The target was a DUF3247 family protein.

Target sequence: MPKYAPHVYTEQAQIATLEHWVKLLDGQERVRIELDDGSMIAGTVAVRPTIQTYRDEQEREGSNGQLRIDHLDASQEPQWIWMDRIVAVHPMPLGAPQVMP

Starting nanobody, numbered sequentially along the chain: EVQLVESGGGVVQPGRSLRLSCAASGFALSNYEMHWVRQAPGKGLEWIGNIFADDYTAYNPSLKSLVTISRDDSTNTLYLQMNSLRAEDTAIYYCARLNLRSVRSYGAFDYWGKGTLVTVSS

Modelled complex:
């Protein structure tokens, strides 16, 4: 069964950016992630994401990836995001002070 | 005002190496994702590679062994080193600045240079 994604990418520069996100997310560090809608997600990356082949609704093949973000508050459900929504990744070492407003 | 100016093109013999330069003004190269792209006569644009703000580089797999992208922040200059040049490397070479948006905004290069012509001929 093919895997489906809302968007898929075939241009080499787009795939290079997706792979760069994988590099920046590698490890179990805290991260703060900016998304294309202006929102921010903070958490940990327990599972290294991978760029894989998907099909979109028009059955076109291309690349994308899914990223699991585990909340710092363990009572909250993990968040899954499509990696094409990422605009920036900011590593946050463990024990870093809370950012003041 | 933002400007990108490519230089270093010319006529070279097959098998030789050539380094292209892209002088940037109006912004710091270290804050942007910069790309090299080329267009051979009668063909579409071909992505060569990029350098990310953190100096990580990525290349077109078909060109990976032949090209190297680097950056000199002190002179605000982007470079493309090309080795073992072949006739099919004849093209106009451009540097381009990508807007720091997501993969979904790919193709939104906000500034391009005029290009520099490389002709590989015996």
């Amino acid at each position: 069964m093919p895997k489906y994604a809302p968007h898929v990418y075939t241009e080499q520069a787009q795939i290079a950016t997706l792979e760069h996100w994988v590099k920046l997310l590698d490890g179990q560090e805290r991260v703060r992630i900016e998304l294309d809608d202006g929102s921010m997600i903070a958490g940990t990356v327990a599972v290294r994401p991978t760029i894989q082949t998907y099909r979109d609704e028009q059955e076109r093949e291309g690349s994308n990836g899914q990223l699991r973000i585990d909340h710092l508050d363990a009572s909250q459900e993990p968040q899954w995001i499509w990696m094409d929504r990422i605009v920036a990744v900011h590593p946050m070492p463990l024990g870093a002070p809370q950012v003041m407003p | 005002e933002v400007q990108l100016v490519e230089s270093g093109g010319g006529v070279v013999q097959p098998g030789r190496s050539l380094r292209l330069s892209c002088a940037a003004s109006g912004f710091a190269l270290s804050n942007y994702e910069m790309h090299w792209v080329r267009q051979a006569p009668g063909k579409g644009l071909e992505w060569i590679g990029n350098i990310f703000a953190d100096d990580y580089t990525a290349y077109n797999p078909s060109l990976k062994s032949l090209v190297t992208i680097s950056r000199d922040d002190s002179t605000n200059t982007l470079y493309l080193q090309m080795n073992s040049l072949r006739a099919e490397d004849t093209a106009i070479y451009y540097c381009a600045r990508l807007n720091l948006r997501s993969v979904r905004s790919y193709g939104a290069f906000d500034y391009w240079g005029k290009g520099t012509l490389v002709t590989v001929s015996s």

All structures and effects on binding described here were computed, not measured.

## Round 1: positions 33 and 104

The binder received p.Glu33His in CDR1 and p.Arg104Met in CDR3. Glu33 had grazed target Thr17, while Arg104 had formed salt bridges with target Asp36 and Asp84 and lain against the like-charged Arg85. Predicted binding was reduced, and the starting design remained the reference. The variant could not be placed reliably on the target. Losing the salt bridges was a plausible cause, though neither substitution was tested alone.

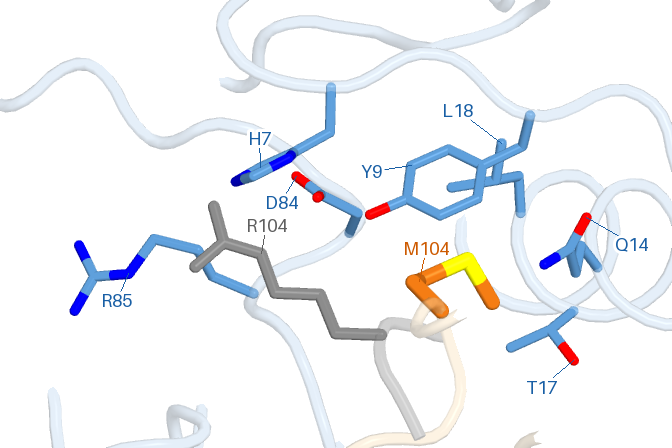
Binder p.Arg104Met near target Asp84 and Arg85, with the old side chain gray, the new one orange and target residues blue. Dashes in these pictures mark polar contacts in a single prediction; only those that persist from model to model count as bonds in the text.

## Round 2: position 52

In CDR2, p.Phe52Ser replaced a ring that had rested on Thr17 and His20 in a target helix. The substitution was predicted to destabilize the complex and was dropped. No dependable binding geometry emerged, but a small, polar serine probably could not cover the same surface.

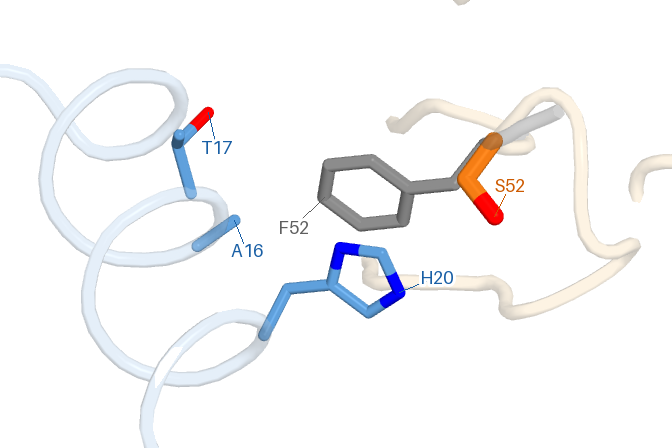
Binder p.Phe52Ser, overlaid on the reference pose, with target Ala16, Thr17 and His20.

## Round 3: position 52

With p.Phe52Trp, the binder ring facing target Thr17 and His20 was enlarged. This was predicted to be harmful, so phenylalanine stayed. The new contacts were uncertain. Taken with the serine result, the outcome suggested a site suited to a ring of about phenylalanine's size.

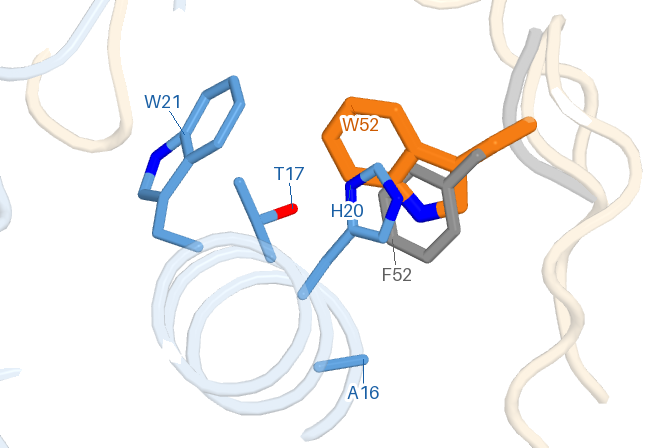
Binder p.Phe52Trp beside target Thr17, His20 and Trp21.

## Round 4: positions 52 and 102

This round paired p.Phe52Thr with p.Ser102Leu. Binder Phe52 had covered target Thr17 and His20, and Ser102 in CDR3 had lightly touched target Asp36, Asp84, Ile86 and Val87. Predicted binding was greatly reduced, and neither substitution was kept. The model gave no trustworthy placement. Removing the ring and adding a bulky, nonpolar group near the target's aspartates could both have contributed.

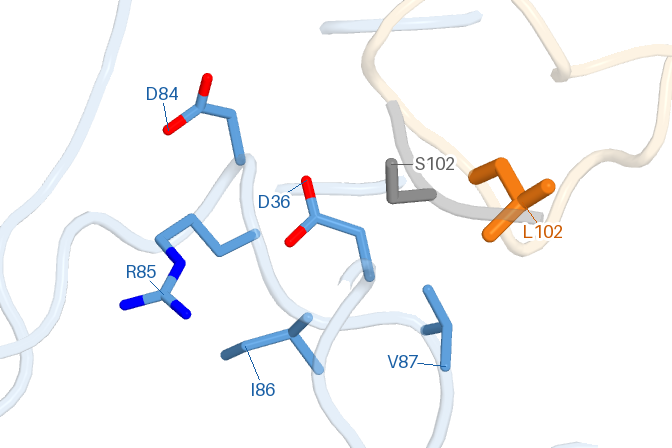
Binder p.Ser102Leu among target Asp36, Asp84, Ile86 and Val87.

## Round 5: positions 52 and 104

Here p.Phe52Ser accompanied p.Arg104Lys, altering the binder's ring on target Thr17 and His20 and its salt-bridge partner for target Asp36 and Asp84. The pair was predicted to destabilize the complex and was discarded. How the variant sat was unresolved. Serine alone had already been unfavorable, so little could be inferred about lysine, which preserved the charge.

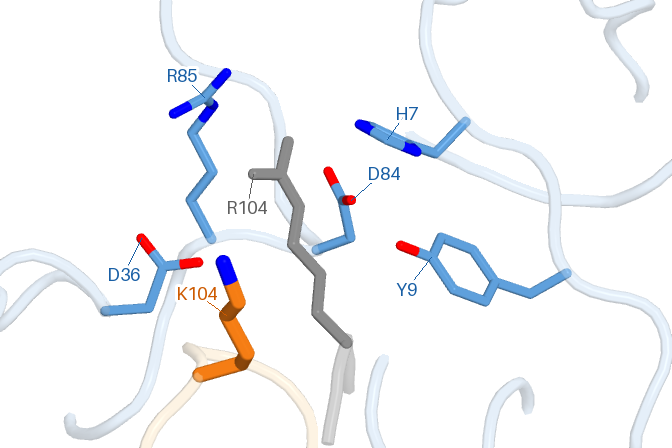
Binder p.Arg104Lys, superimposed on the reference pose, with target Asp36, Asp84 and Arg85.

## Round 6: positions 54 and 100

The substitutions were p.Asp54Pro in CDR2 and p.Leu100Met in CDR3. Asp54 had hydrogen-bonded to target His20, whereas Leu100 had no consistent target contact. A large reduction in predicted binding left the reference as it was. Although no reliable structure resulted, proline could not have supplied that side-chain hydrogen bond, and its rigid backbone may have distorted CDR2.

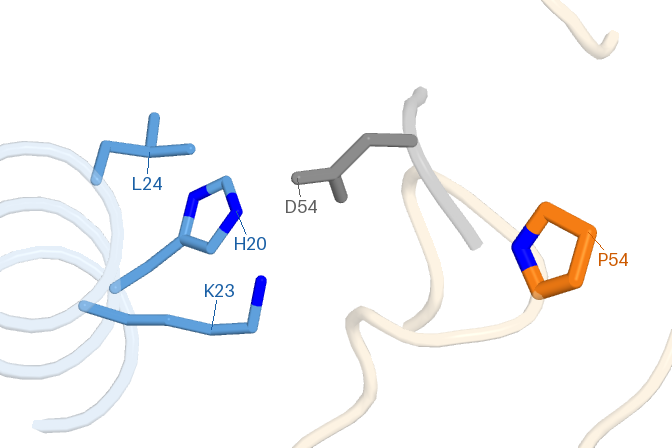
Binder p.Asp54Pro, overlaid on the reference pose, with target His20, Lys23 and Leu24.

## Round 7: positions 101 and 105

CDR3 received p.Arg101Tyr and p.Ser105Gln. Arg101 had brushed target Val87, and Ser105 had lacked a regular partner. Predicted binding was improved, and the variant became the reference.

Tyr101 made no lasting contact, but Gln105 lay against target Asp36. Binder Ser102 now also met Asp36, hydrogen-bonding to it and to the backbone of target Asp84, while binder Arg104 gave up its salt bridge with Asp36. This rearranged polar network probably explained the gain, which could not be assigned to either substitution.

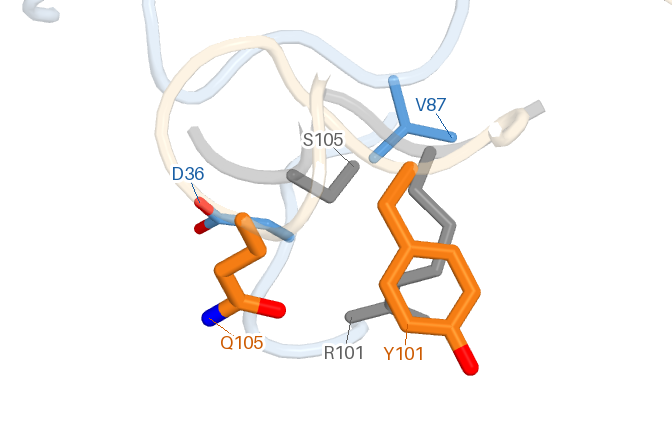
Binder p.Arg101Tyr and p.Ser105Gln with target Asp36 and Val87.

## Round 8: position 33

The substitution p.Glu33Asp shortened a binder side chain that, in the current reference, hydrogen-bonded to target Thr17. It was predicted to stabilize the complex and was carried forward. Asp33 had no persistent contact with the target, so the contacts did not explain the improvement.

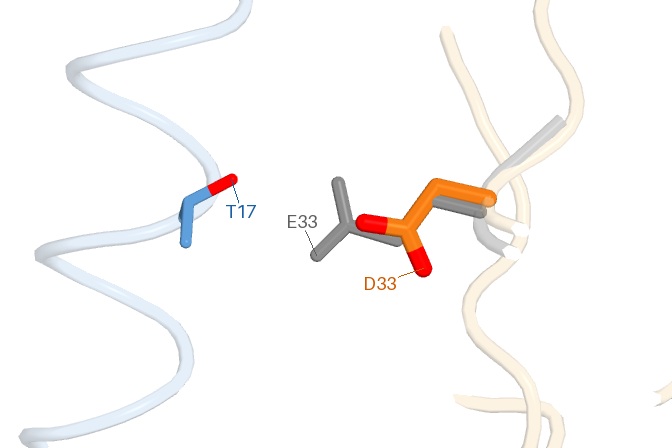
Binder p.Glu33Asp near target Thr17.

## Round 9: positions 100 and 101

In CDR3, p.Leu100Tyr was combined with p.Tyr101Arg, which restored the starting arginine. Leu100 had no stable partner, and Tyr101 had at most skimmed target Val87. The combination was predicted to be helpful and became the reference. Tyr100 grazed target Thr17, and Arg101 brushed target Leu35, Asp36, Ile86 and Val87. Such faint contacts offered little explanation, beyond perhaps a broader footprint.

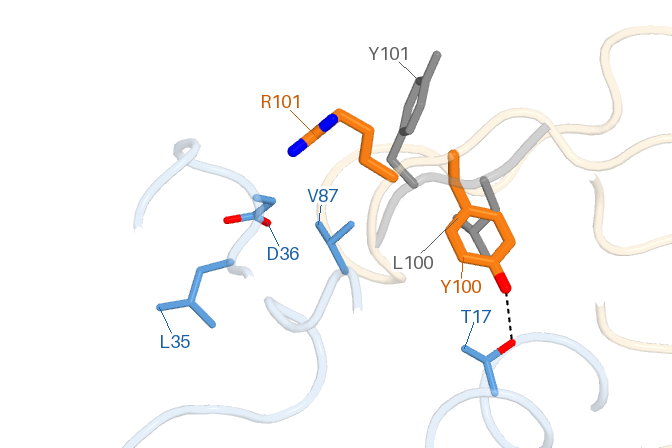
Binder p.Leu100Tyr and p.Tyr101Arg with target Thr17, Leu35, Asp36 and Val87.

## Round 10: positions 102 and 104

Next came p.Ser102Val and p.Arg104Leu. Binder Ser102 had hydrogen-bonded to target Asp36 and the Asp84 backbone. Binder Arg104 had held Asp84 by a salt bridge and a backbone hydrogen bond, also touching target His7 and Arg85. Predicted binding was sharply reduced, and both were dropped.

The binder shifted, and Val102 had no regular contact. Leu104 lay on target Tyr9, Gln14, Thr17, Leu18 and Asp84, while binder Val103 lost much of its hold on that patch. Leucine may have competed for valine's site once the polar anchors were gone.

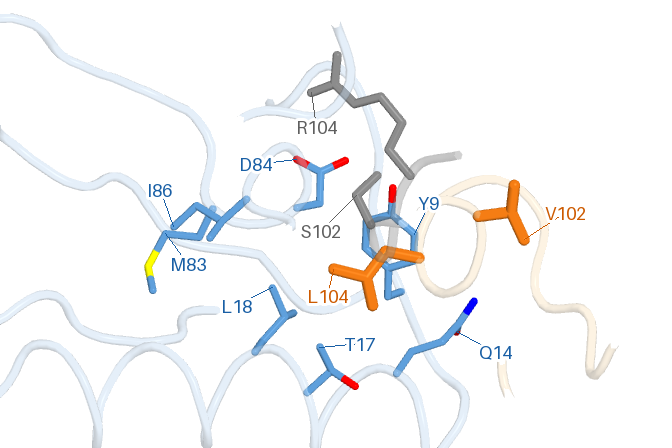
Binder p.Ser102Val and p.Arg104Leu with target Tyr9, Gln14, Thr17, Leu18 and Asp84.

## Round 11: positions 104 and 105

The binder took p.Arg104Ala and p.Gln105His. Arg104 had engaged target His7, Asp84 and Arg85, and Gln105 had leaned on target Asp36. The variant was set aside because predicted binding was reduced. His105 still touched Asp36, and Ala104 kept the backbone hydrogen bond to Asp84. The missing salt bridge and lost contact with His7 and Arg85 were therefore the likelier cost.

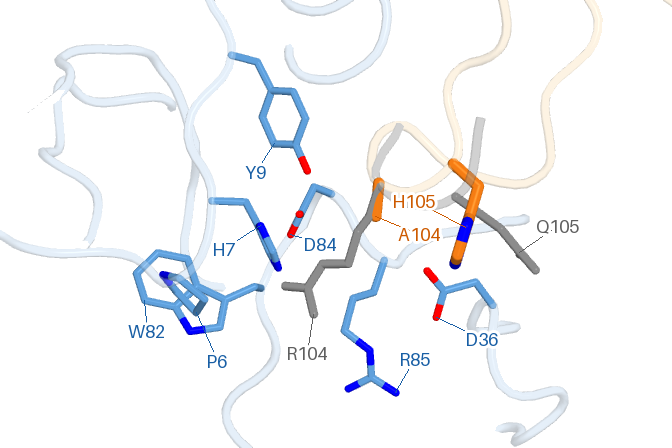
Binder p.Arg104Ala and p.Gln105His with target His7, Asp36, Asp84 and Arg85.

## Round 12: positions 100 and 103

This variant carried p.Tyr100Leu and p.Val103Leu. Binder Tyr100 had just reached target Thr17. Binder Val103 had nestled among target Tyr9, Gln14, Thr17, Leu18 and Asp84, its backbone hydrogen-bonded to that of Asp84. The pair was predicted to be harmful and was not kept. Leu103 retained valine's contacts, while Leu100 made none consistently. Crowding at 103 or loss of the ring at 100 could have been responsible, but the contacts did not settle it.

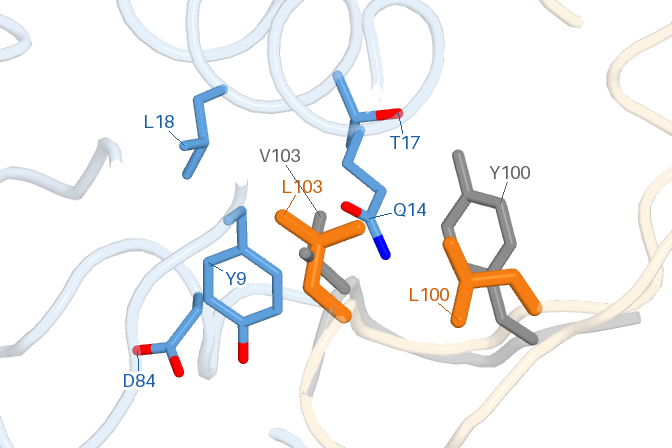
Binder p.Tyr100Leu and p.Val103Leu with target Tyr9, Gln14, Thr17, Leu18 and Asp84.

## Round 13: positions 52 and 54

CDR2 received p.Phe52Tyr and p.Asp54Leu, at the ring covering target Thr17 and His20 and the carboxylate hydrogen-bonded to His20. Together they were predicted to destabilize the complex severely, and the reference stood. The binder's position was uncertain. Leucine could not replace the hydrogen bond, and tyrosine's hydroxyl may have fitted poorly against the helix.

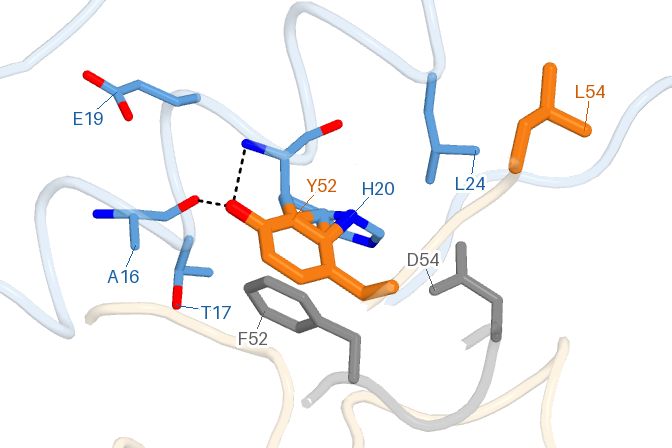
Binder p.Phe52Tyr and p.Asp54Leu with target Ala16, Thr17 and His20.

## Round 14: position 103

On its own, p.Val103Thr exchanged a methyl for a hydroxyl in the binder side chain seated on target Tyr9, Gln14, Thr17, Leu18 and Asp84. Predicted binding was greatly reduced, so valine stayed.

Thr103 lost contact with Thr17 and the backbone hydrogen bond to Asp84. Binder Ser102 let go of target Asp36 and Arg85, although binder Arg104 regained its Asp36 salt bridge. Since threonine and valine are similar in shape, the penalty probably came from burying a polar group in a largely nonpolar site.

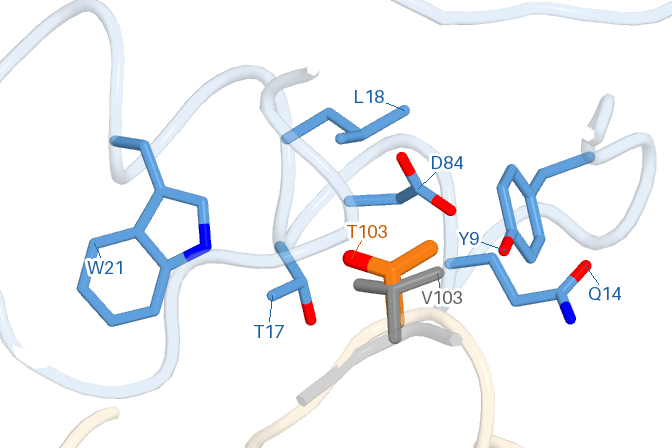
Binder p.Val103Thr among target Tyr9, Gln14, Thr17, Leu18 and Asp84.

## Round 15: positions 102 and 105

The substitutions p.Ser102His and p.Gln105Lys both replaced binder residues touching target Asp36; the serine had hydrogen-bonded to it and to the target's Asp84 backbone. They were predicted to be very harmful and were discarded.

Neither new residue held on to the target. Binder Val103 lost target Thr17, Leu18 and its backbone bond to Asp84. Elsewhere, binder His35 reached target Ala13, and binder Tyr100 reached target Trp21 and Val87. Histidine may have been too large for serine's niche, unseating this stretch of CDR3.

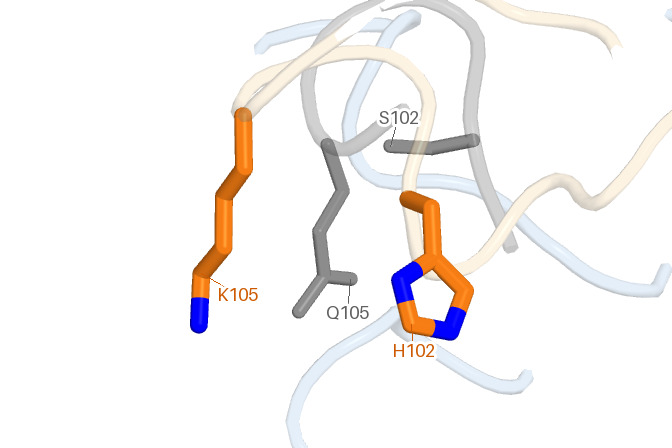
Binder p.Ser102His and p.Gln105Lys, with the reference overlaid on the new pose and no target residue near enough to draw.

## Round 16: position 100

With p.Tyr100Asn, a small amide replaced the binder ring that had grazed target Thr17. Predicted binding was reduced, and tyrosine was retained. Asn100 only brushed target Val87. These slight contacts explained little, though the result agreed with the preference for tyrosine suggested by rounds 9 and 12.

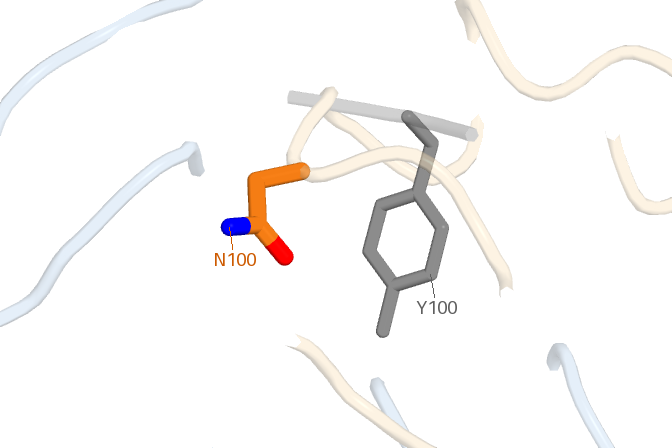
Binder p.Tyr100Asn, with the reference superimposed on the new pose and no target residue within drawing range.

## Round 17: positions 102 and 103

This round joined p.Ser102Glu to p.Val103Leu. Binder Ser102 had hydrogen-bonded to target Asp36 and Asp84, and binder Val103 had filled the site around target Tyr9 and Leu18. The pair was predicted to destabilize the complex and went no further.

Glu102 found no lasting partner. Leu103 gained a backbone hydrogen bond to target Gln14 but left Tyr9 and Leu18, and both it and binder Arg104 lost their backbone bonds to Asp84. Binder His35 and Tyr100 gained the same contacts as in round 15. Glutamate's length and negative charge probably suited the neighboring target aspartates poorly.

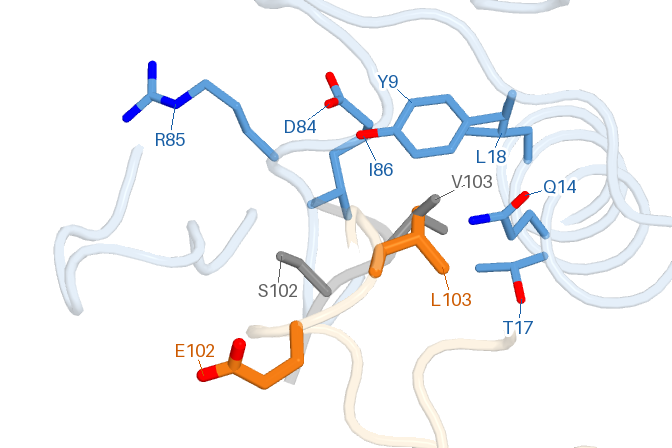
Binder p.Ser102Glu and p.Val103Leu with target Tyr9, Gln14, Leu18 and Asp84.

## Round 18: positions 33 and 55

The substitutions p.Asp33Ile in CDR1 and p.Asp55Gly in CDR2 removed acidic side chains that had no regular target contact. Predicted binding was improved, making this the new reference. Neither new residue engaged the target steadily, but binder Tyr100 now rested on target Trp21 and Val87 and hydrogen-bonded to the backbone of target Ile86. The benefit was probably indirect, with one or both substitutions helping the tyrosine settle.

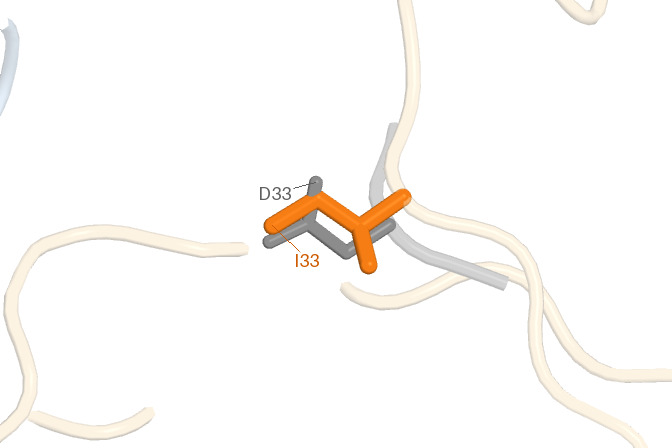
Binder p.Asp33Ile, with no target residue close enough to show.

## Round 19: position 56

In CDR2, p.Tyr56Arg replaced a ring lying against target His20. Predicted binding was strongly reduced, and the substitution was rejected. Arg56 still touched His20, but binder Tyr100 lost its contact with target Trp21 and its hydrogen bond to target Ile86. A flexible, charged side chain may have braced the binder against the helix less well than the ring.

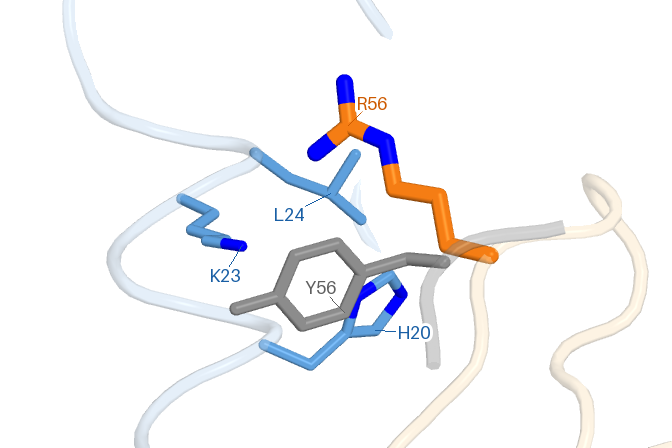
Binder p.Tyr56Arg beside target His20, Lys23 and Leu24.

## What the predictions favored

The best design came from round 18, with predicted binding greatly improved over the start. Its net substitutions were p.Glu33Ile, p.Asp55Gly, p.Leu100Tyr and p.Ser105Gln, and its interface was modelled with confidence.

Final sequence: EVQLVESGGGVVQPGRSLRLSCAASGFALSNYIMHWVRQAPGKGLEWIGNIFADGYTAYNPSLKSLVTISRDDSTNTLYLQMNSLRAEDTAIYYCARLNYRSVRQYGAFDYWGKGTLVTVSS

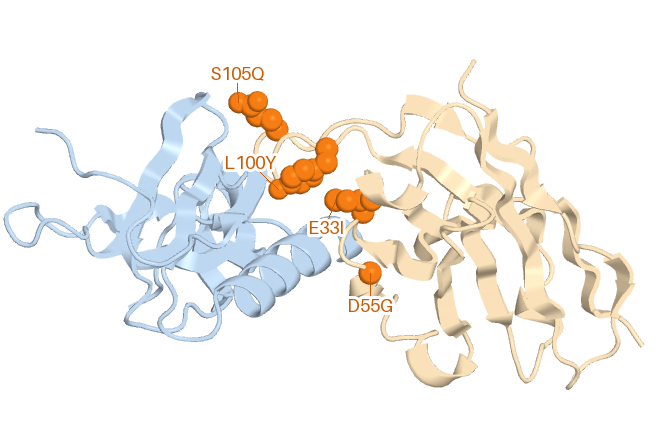
The whole final complex, with the target pale blue, the binder pale orange and side chains differing from the start as orange spheres.

Along the target helix bearing Thr17 and His20, the predictions favored aromatic binder residues, Phe52 and Tyr56, with Asp54 as a hydrogen-bond partner for His20. Binder Trp47, Asn60 and Tyr106 covered target Gln12, Ala13, Gln14 and Ala16 but were never varied.

In CDR3, they favored a small, hydrogen-bonding Ser102 between target Asp36 and Asp84, a compact, nonpolar Val103 against target Tyr9 and Leu18, and a positive Arg104 paired with Asp84. Binder Tyr100 supplied a ring for target Trp21 and Val87 and hydrogen bonds to target Trp21 and Ile86. Binder Gln105 beside Asp36, and the uncharged Ile33 and Gly55, were supported only in combinations.

The predictions argued against resizing the binder's ring at 52, a hydroxyl at 103, arginine at 56 and asparagine at 100. Variants that enlarged Ser102 or replaced Asp54 or Arg104 also consistently had reduced predicted binding, although each carried a second substitution.